# Designing a nanobody against bacterial glutaredoxin

Target, bacterial glutaredoxin: MASVIIYTTNSCPYCKAAKNLLHSKGIPYQEINVEEDQTKRKWLTQVTGQRTVPQIFINDKSIGGFQELSELDQEGKLDGMLV

Starting nanobody (both chains are numbered sequentially): EVQLVESGGGLVQPGGSLRLSCTASGMISRILAMGWYRQAPGNQRELAATIFYFGIEFYADSVKGRFTISRDKNTVYLQMNSLKPEDTAVYYCHLEERPSRGSNAGYWGQGTQVTVSS

Predicted complex (target, then binder):
């Protein structure tokens, strides 16, 4: 089964949008809040090349943030994910 | 190029209401989100509300319950009820378009002044 992990912070509009998009598609995900985890934030920047949240991983592979997730959604690729 | 035109600002007494609108025009491929930011003199621009392409809304804590965002195609609205003096600011329409990996910039309107004063 595919796995989805989303890294978030508090009061994050795009994090809310990403979680709601995944939920509306019935895609289970693990949320890791990094608001007060400077070490994890640095690690995310190193592995993704980005300093922003959300950061989304599918099957341990970085896909980027909400913009990239929305691209998958608009291309119909989320509907078949994790089946 | 995308252009954003705001309207509906003005002067209102505390407890009053205003409705802002913003229409986007130009070459718009796909809207990711539209929203309203506000900036009081001497402060940083802050998010007030945003609405995403699939209908999810986000509100700053300071306006939650008083402001309502909605969108009809390329026009976004902000209904502002129970206005307080601290809501006084220039309100800017913002549009984020796909794709923008490596870019955090969207398009901004010129701003419309909202003044809440007794």
């Amino acid at each position: 089964m595919a796995s989805v992990i989303i890294y978030t912070t508090n009061s994050c509009p795009y994090c809310k949008a990403a979680k709601n998009l995944l939920h509306s598609k019935g895609i289970p995900y693990q949320e890791i809040n990094v608001e007060e985890d400077q070490t994890k934030r640095k690690w995310l920047t190193q592995v993704t090349g980005q300093r922003t949240v959300p950061q989304i991983f599918i099957n341990d592979k970085s896909i980027g943030g909400f913009q990239e997730l929305s691209e998958l959604d608009q291309e119909g690729k989320l509907d078949g994910m994790l089946v | 190029e995308v252009q954003l035109v705001e309207s509906g600002g003005g002067l209102v007494q505390p407890g009053g209401s205003l409705r802002l609108s913003c229409t986007a025009s130009g070459m718009i491929s796909r809207i990711l989100a539209m929203g309203w930011y506000r900036q009081a003199p001497g402060n940083q621009r802050e998010l007030a509300a945003t609405i995403f392409y699939f209908g999810i809304e986000f509100y700053a804590d300071s306006v939650k319950g008083r402001f309502t965002i909605s969108r009809d195609k390329n026009t976004v609205y902000l209904q502002m009820n129970s206005l307080k003096p601290e809501d006084t600011a220039v309100y800017y329409c913002h549009l984020e378009e796909r794709p923008s990996r490596g870019s955090n910039a969207g398009y901004w309107g010129q701003g419309t002044q909202v003044t809440v004063s007794s």

All structures and binding outcomes here are computed predictions, not measurements.

## Variant 1

What do L32V and Y53I do to the starting nanobody?

By the model, they make it much less likely to bind. Leu32 in CDR1 lay against the target's Phe66 and Gln67, while Tyr53 in CDR2 touched Phe66, Ser70 and Gln74 and hydrogen-bonded to Asp73. Both replacements are smaller, and isoleucine cannot make that bond, so either may be responsible.

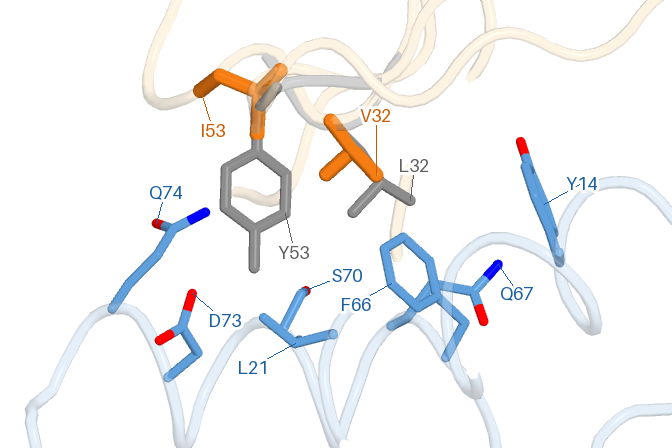
L32V and Y53I near the target's Phe66 and Asp73, with old side chains gray, new ones orange and target residues blue. Only one of the repeated predictions is pictured each time, with dashes for its possible hydrogen bonds; the text follows the consensus of the predictions, so the two can differ.

## Variant 2

How does the starting design fare with F58L and S100Q?

Binding becomes far less likely in the model, which finds no reliable placement. Phe58 in CDR2 rested on the target's Ser11 and Pro13, whereas Ser100 in CDR3 only grazed Gln67. Aromatic rings pair well with proline, so the lost ring is a plausible but unproven cause.

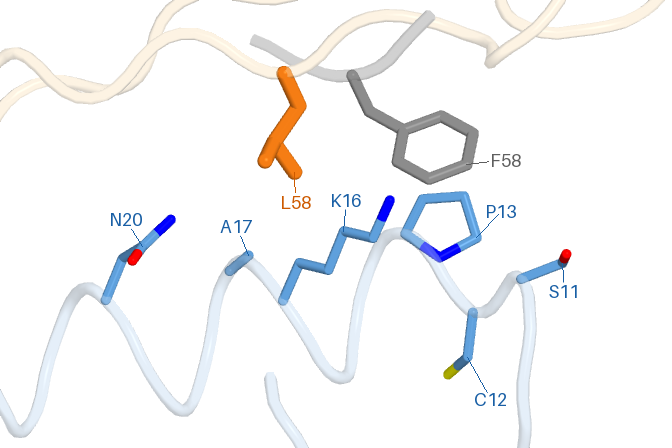
F58L beside the target's Ser11 and Pro13.

## Variant 3

What follows from combining R30E, L32F and Y53K?

The model rates this variant much less likely to bind. Arg30 in CDR1 hydrogen-bonded to the target's Gln74, and glutamate brings negative charge toward an acidic helix. Phenylalanine may also crowd the target's Phe66, while lysine removes Tyr53's ring. These effects cannot be separated.

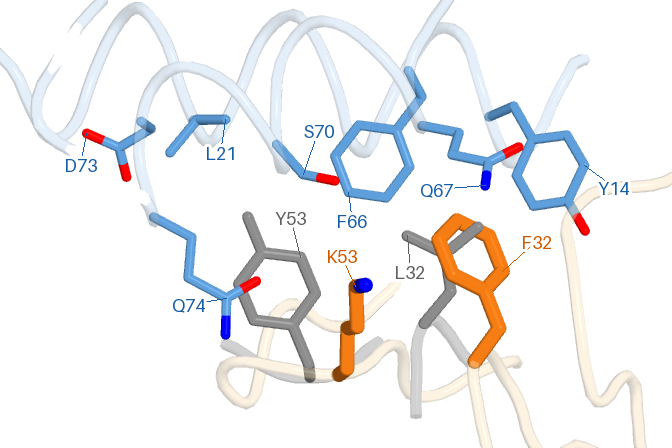
L32F and Y53K near the target's Phe66, Gln67 and Asp73.

## Variant 4

Where do A33G, F52E and F58Y lead?

They lead to a far lower modelled chance of binding. Phe52 in CDR2 contacted the target's Pro13, Tyr14, Ala17 and Phe66, a largely nonpolar patch where a charge is probably costly. Ala33 had no lasting contact and Phe58 lay on Ser11 and Pro13, but either of those swaps could contribute.

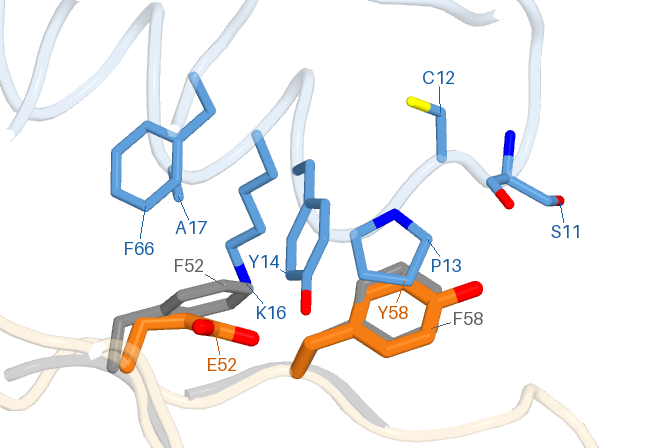
F52E and F58Y near the target's Pro13, Tyr14 and Phe66.

## Variant 5

What does I56F do by itself?

It makes the nanobody more likely to bind, by the model, and becomes the running best. Ile56 in CDR2 touched the target's Lys16 and Asn20, and phenylalanine adds Ala17. Broader coverage of this helix apparently outweighs three losses: Phe52's contact with Pro13, Phe58's with Ser11, and Glu57's backbone hydrogen bond to Lys16.

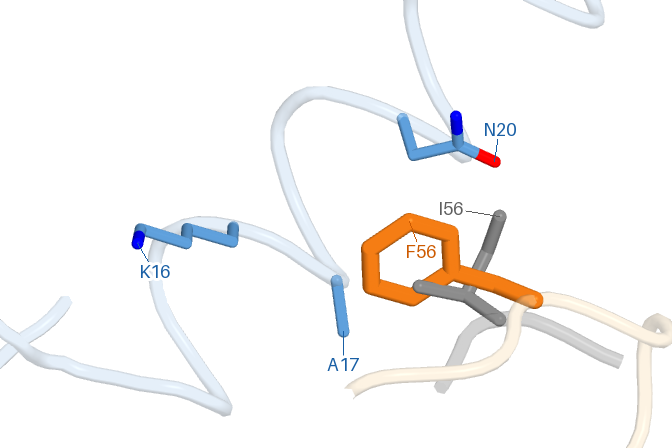
I56F beside the target's Lys16, Ala17 and Asn20.

## Variant 6

How does the running best respond to Y53G?

Its predicted likelihood of binding drops sharply. Tyr53 lay along the target's Ser70, Asp73 and Gln74 and hydrogen-bonded to Asp73. Glycine supplies neither surface nor hydroxyl, and may loosen the loop too.

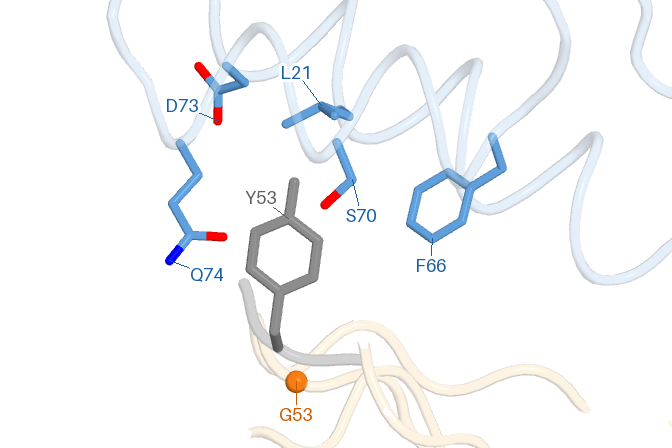
Y53G near the target's Ser70, Asp73 and Gln74.

## Variant 7

What is the effect of F54M?

The model finds this variant more likely to bind, so it becomes the running best, carrying I56F along. Phe54 in CDR2 touched the target's Ala17, Asn20, Leu21 and Phe66, whereas methionine keeps only Ala17 and Phe66. Arg30 also loses its hydrogen bond to Gln74.

However, Phe52 regains the target's Pro13, Tyr53 regains Phe66, and Glu96 again packs against Tyr14. A flexible, nonpolar side chain may let its neighbours settle better.

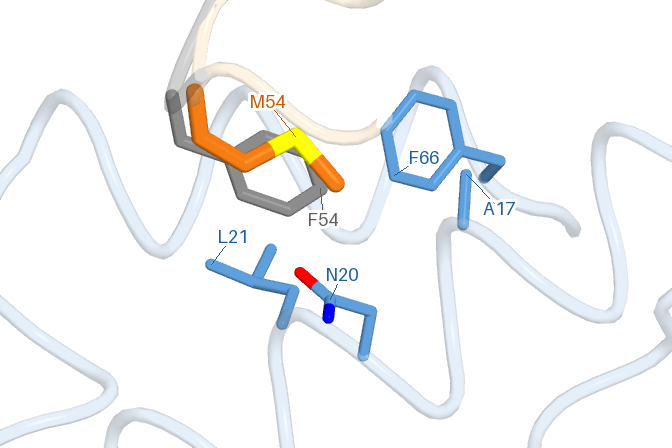
F54M among the target's Ala17, Asn20, Leu21 and Phe66.

## Variant 8

What happens with M54R, E96K and P99D?

This combination is much less likely to bind in the model. Arginine brings charge to Met54's nonpolar site on the target's Ala17 and Phe66. In CDR3, lysine cannot accept a hydrogen bond from the target's Tyr14 as Glu96 can, and aspartate replaces a proline that brushed Gln67 and the acidic Glu71. Any of these could hurt.

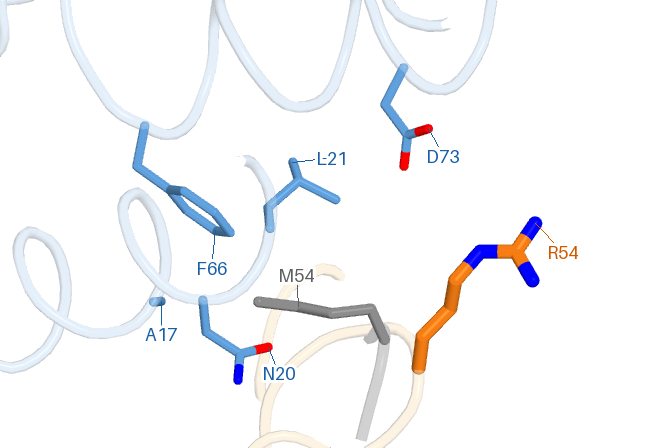
M54R near the target's Ala17, Leu21 and Phe66.

## Variant 9

How do L32I and P99V compare with the running best?

The modelled chance of binding is about the same, and neither swap is kept. Ile32 touches the target's Gln67 as well as Phe66, while Val99 loses proline's faint contacts. Tyr53 gains Gln74, and Arg98 forms salt bridges with the target's Glu68 and Glu71. Extra contacts need not improve a design.

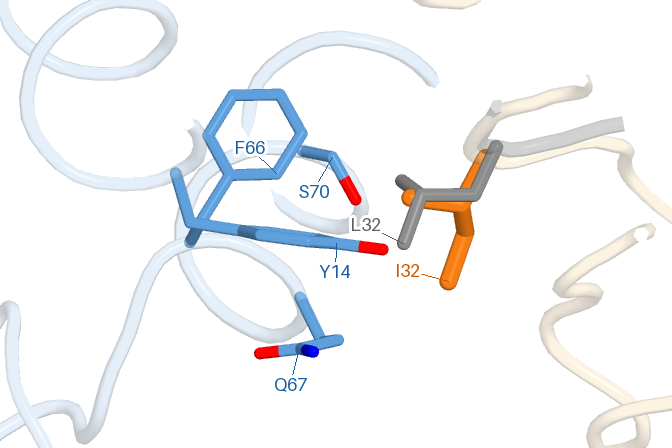
L32I beside the target's Phe66 and Gln67.

## Variant 10

What comes of F52Y, Y53E and R98K?

By the model, binding is far less likely. Tyrosine adds a hydroxyl to Phe52's largely nonpolar site, and glutamate puts negative charge where Tyr53 bonded to the target's Asp73. Arg98 only skimmed Gln67, Ser70 and Gln74, so the CDR2 swaps are the likelier causes.

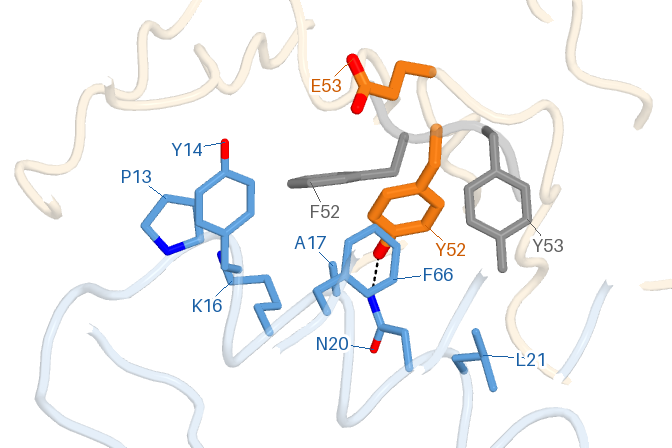
F52Y and Y53E with the target's Pro13, Tyr14, Ala17 and Phe66.

## Variant 11

What do F58Y and E96H do together?

They leave the nanobody about as likely to bind in the model, and the running best stands. Tyr58 retains phenylalanine's contacts with the target's Pro13 and Lys16. Like glutamate, His96 packs against and hydrogen-bonds to Tyr14, suggesting that negative charge is not essential here. Added contacts elsewhere with the target's Gln74 and Glu71 bring no net gain.

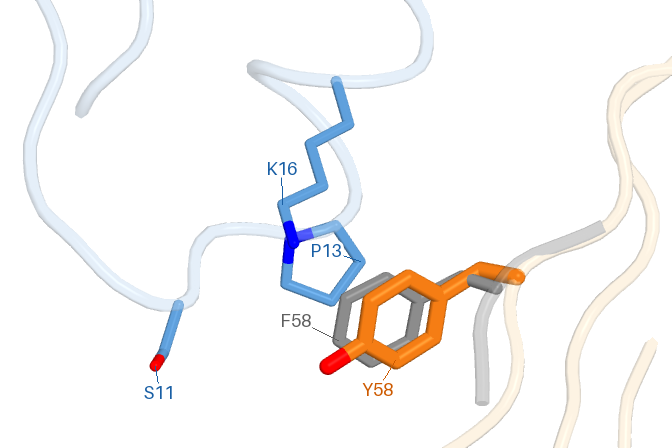
F58Y beside the target's Pro13 and Lys16.

## Variant 12

How does Y53L fare alone?

The model judges it much less likely to bind. Tyr53 rested on the target's Phe66 and Ser70 and hydrogen-bonded to Asp73. Leucine offers nonpolar bulk without a ring or hydroxyl, so bulk alone seems insufficient.

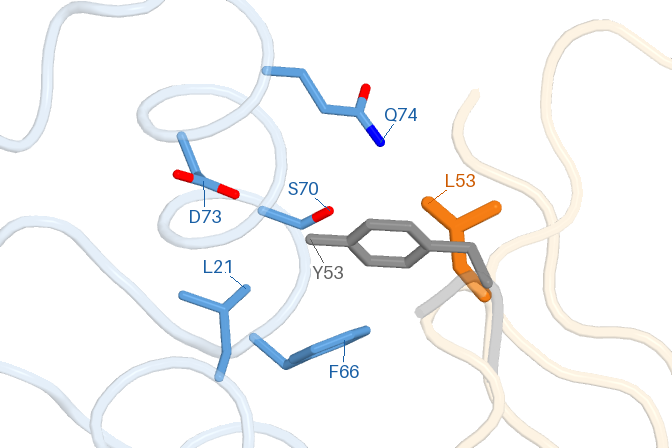
Y53L near the target's Phe66, Ser70 and Asp73.

## Variant 13

What results from F52I, P99T and S100N?

The predicted chance of binding falls steeply. Branched isoleucine probably cannot reproduce Phe52's fit among the target's Pro13, Tyr14, Ala17 and Phe66. Pro99 and Ser100 made only glancing contacts, although replacing them might reshape CDR3.

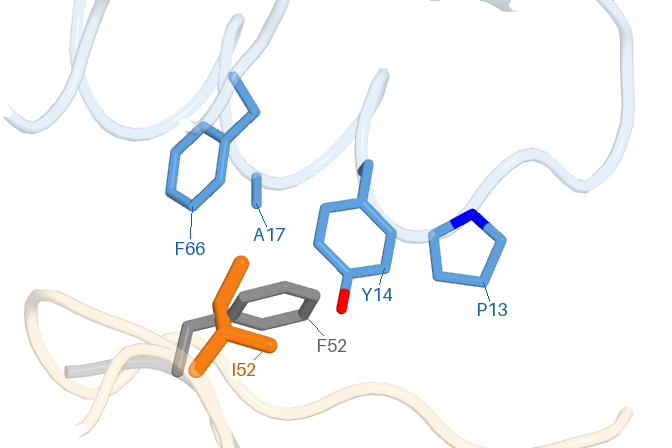
F52I among the target's Pro13, Tyr14, Ala17 and Phe66.

## Variant 14

What does M54S do to the running best?

It leaves the design far less likely to bind, by the model. Small, polar serine probably fails to cover the target's Ala17 and Phe66, as both methionine and phenylalanine did.

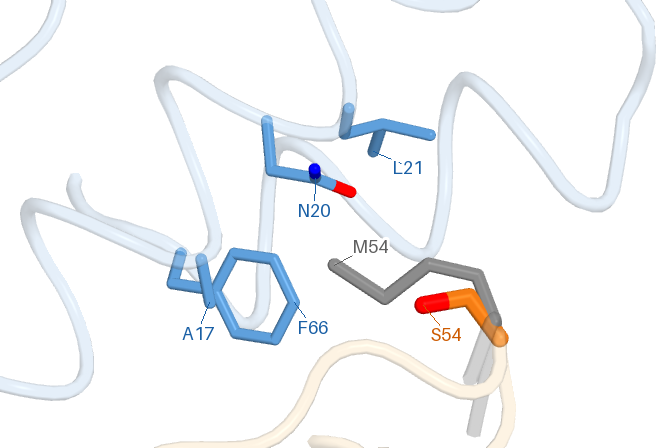
M54S near the target's Ala17, Leu21 and Phe66.

## Variant 15

How does the nanobody respond to F52W?

In the model, binding becomes much less likely, with no dependable arrangement of the two proteins. Tryptophan is still aromatic but may be too large for the space between the target's Pro13, Tyr14, Ala17 and Phe66. Shape appears to matter as well as chemistry.

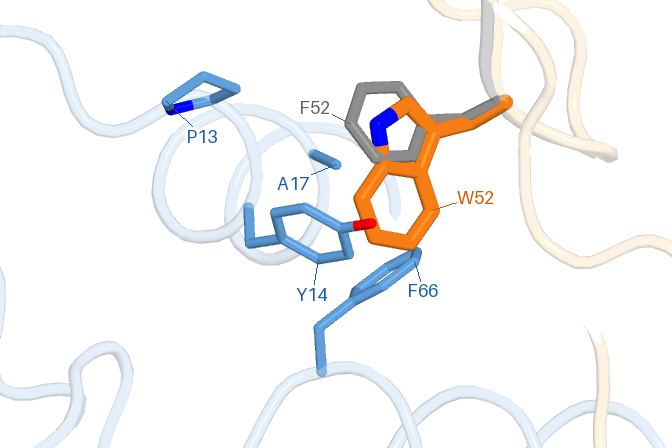
F52W among the target's Pro13, Tyr14, Ala17 and Phe66.

## Variant 16

What follows when F52I is paired with F56Y?

The pair is far less likely to bind, according to the model. Phe52's ring is lost again, while the ring lying on the target's Lys16, Ala17 and Asn20 gains a hydroxyl. Every replacement of Phe52 has accompanied a large drop, so this says little about Tyr56.

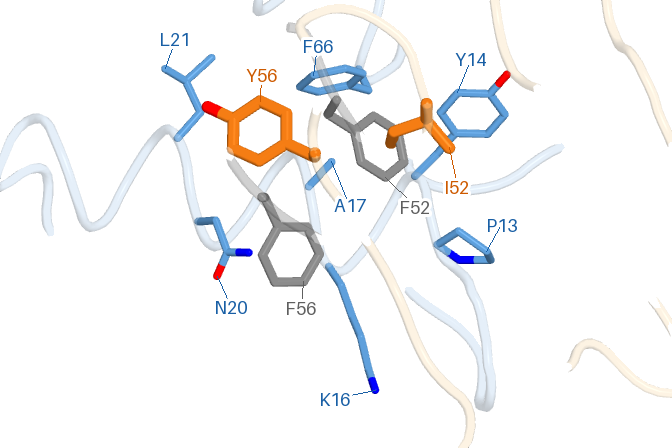
F52I and F56Y near the target's Pro13, Lys16, Ala17 and Asn20.

## Variant 17

What is the effect of E96Y?

It greatly lowers the modelled likelihood of binding. Glutamate and histidine both packed against the target's Tyr14 and hydrogen-bonded to it. Tyrosine can form such bonds too, but its greater length may misplace the hydroxyl or crowd the site.

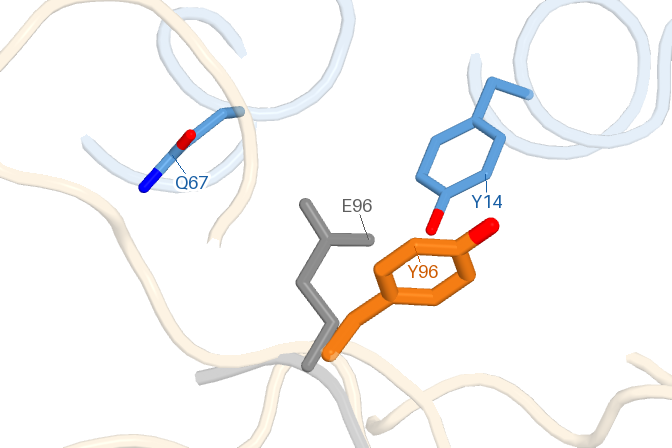
E96Y near the target's Tyr14 and Gln67.

## Variant 18

How do L32I and R98L fare together?

This variant is more likely to bind, by the model, and both swaps join the running best. Ile32 again adds the target's Gln67 to Phe66, and Leu98 rests on Glu71 where arginine made only slight contacts nearby. Arg30 gains a salt bridge to the target's Glu75, and Tyr53 reaches Gln74. L32I brought no gain alongside P99V, which points toward Leu98, but neither swap is tested alone.

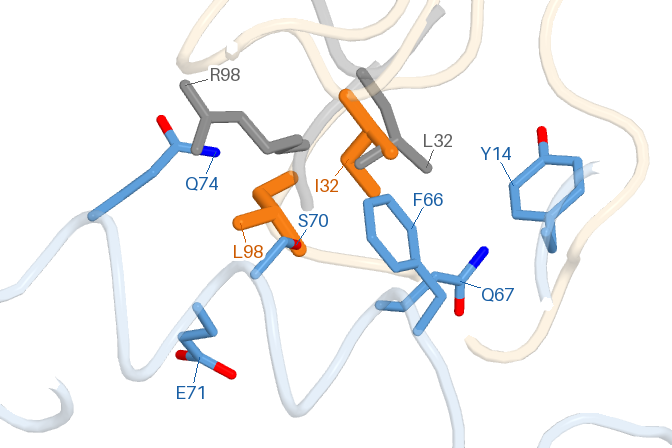
L32I and R98L near the target's Phe66, Gln67 and Glu71.

## Variant 19

What comes of F58Y, N104S and G106N?

The model rates binding more likely, and all three swaps are kept. Tyr58 preserves the contacts with the target's Pro13 and Lys16. In CDR3, Ser104 now grazes the target's Gln67, while position 106 still has no lasting contact. These small differences do not explain the gain.

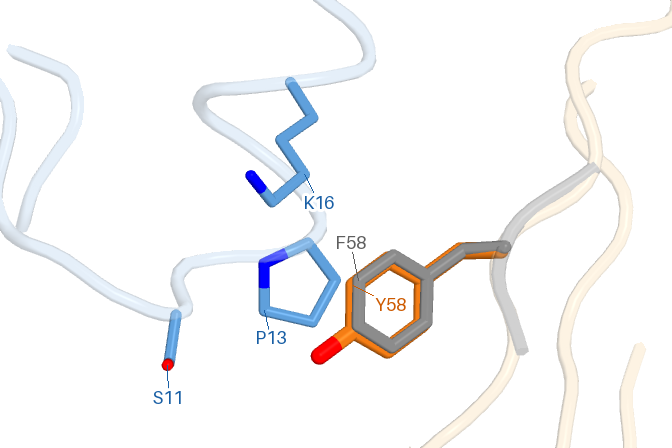
F58Y beside the target's Ser11, Pro13 and Lys16.

## What this target wants

Variant 19 is the overall best, carrying L32I, F54M, I56F, F58Y, R98L, N104S and G106N. By the model, it is far more likely to bind than the starting nanobody, and its interface is predicted with confidence.

Final nanobody: EVQLVESGGGLVQPGGSLRLSCTASGMISRIIAMGWYRQAPGNQRELAATIFYMGFEYYADSVKGRFTISRDKNTVYLQMNSLKPEDTAVYYCHLEELPSRGSSANYWGQGTQVTVSS

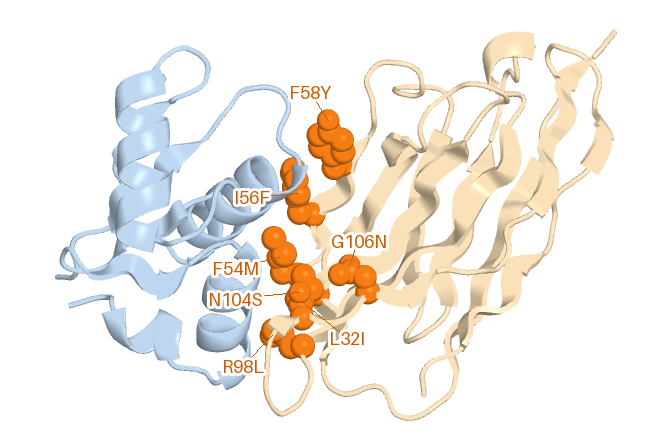
The final complex, with the target pale blue, the nanobody pale orange and changed side chains as orange spheres.

The predictions favor an interface carried by CDR2. They favor phenylalanine at 52 against the target's Pro13, Tyr14, Ala17 and Phe66, and tyrosine at 53 for packing and a hydrogen bond to Asp73. Position 54 does best with flexible, nonpolar methionine over Ala17, Leu21 and Phe66. Aromatic rings suit 56, along Lys16, Ala17 and Asn20, and 58, over Pro13.

Around this core, the model favors a modestly sized hydrogen-bonding partner for the target's Tyr14 at 96, and aliphatic side chains at 32 and 98. Arg30 adds salt bridges to the target's Glu71 and Glu75.

The clearest swaps to avoid are tryptophan at 52, glycine or leucine at 53, serine at 54 and tyrosine at 96. Charged residues at 52 to 54 also look unfavorable in the predictions, though they appear only in combination with other swaps.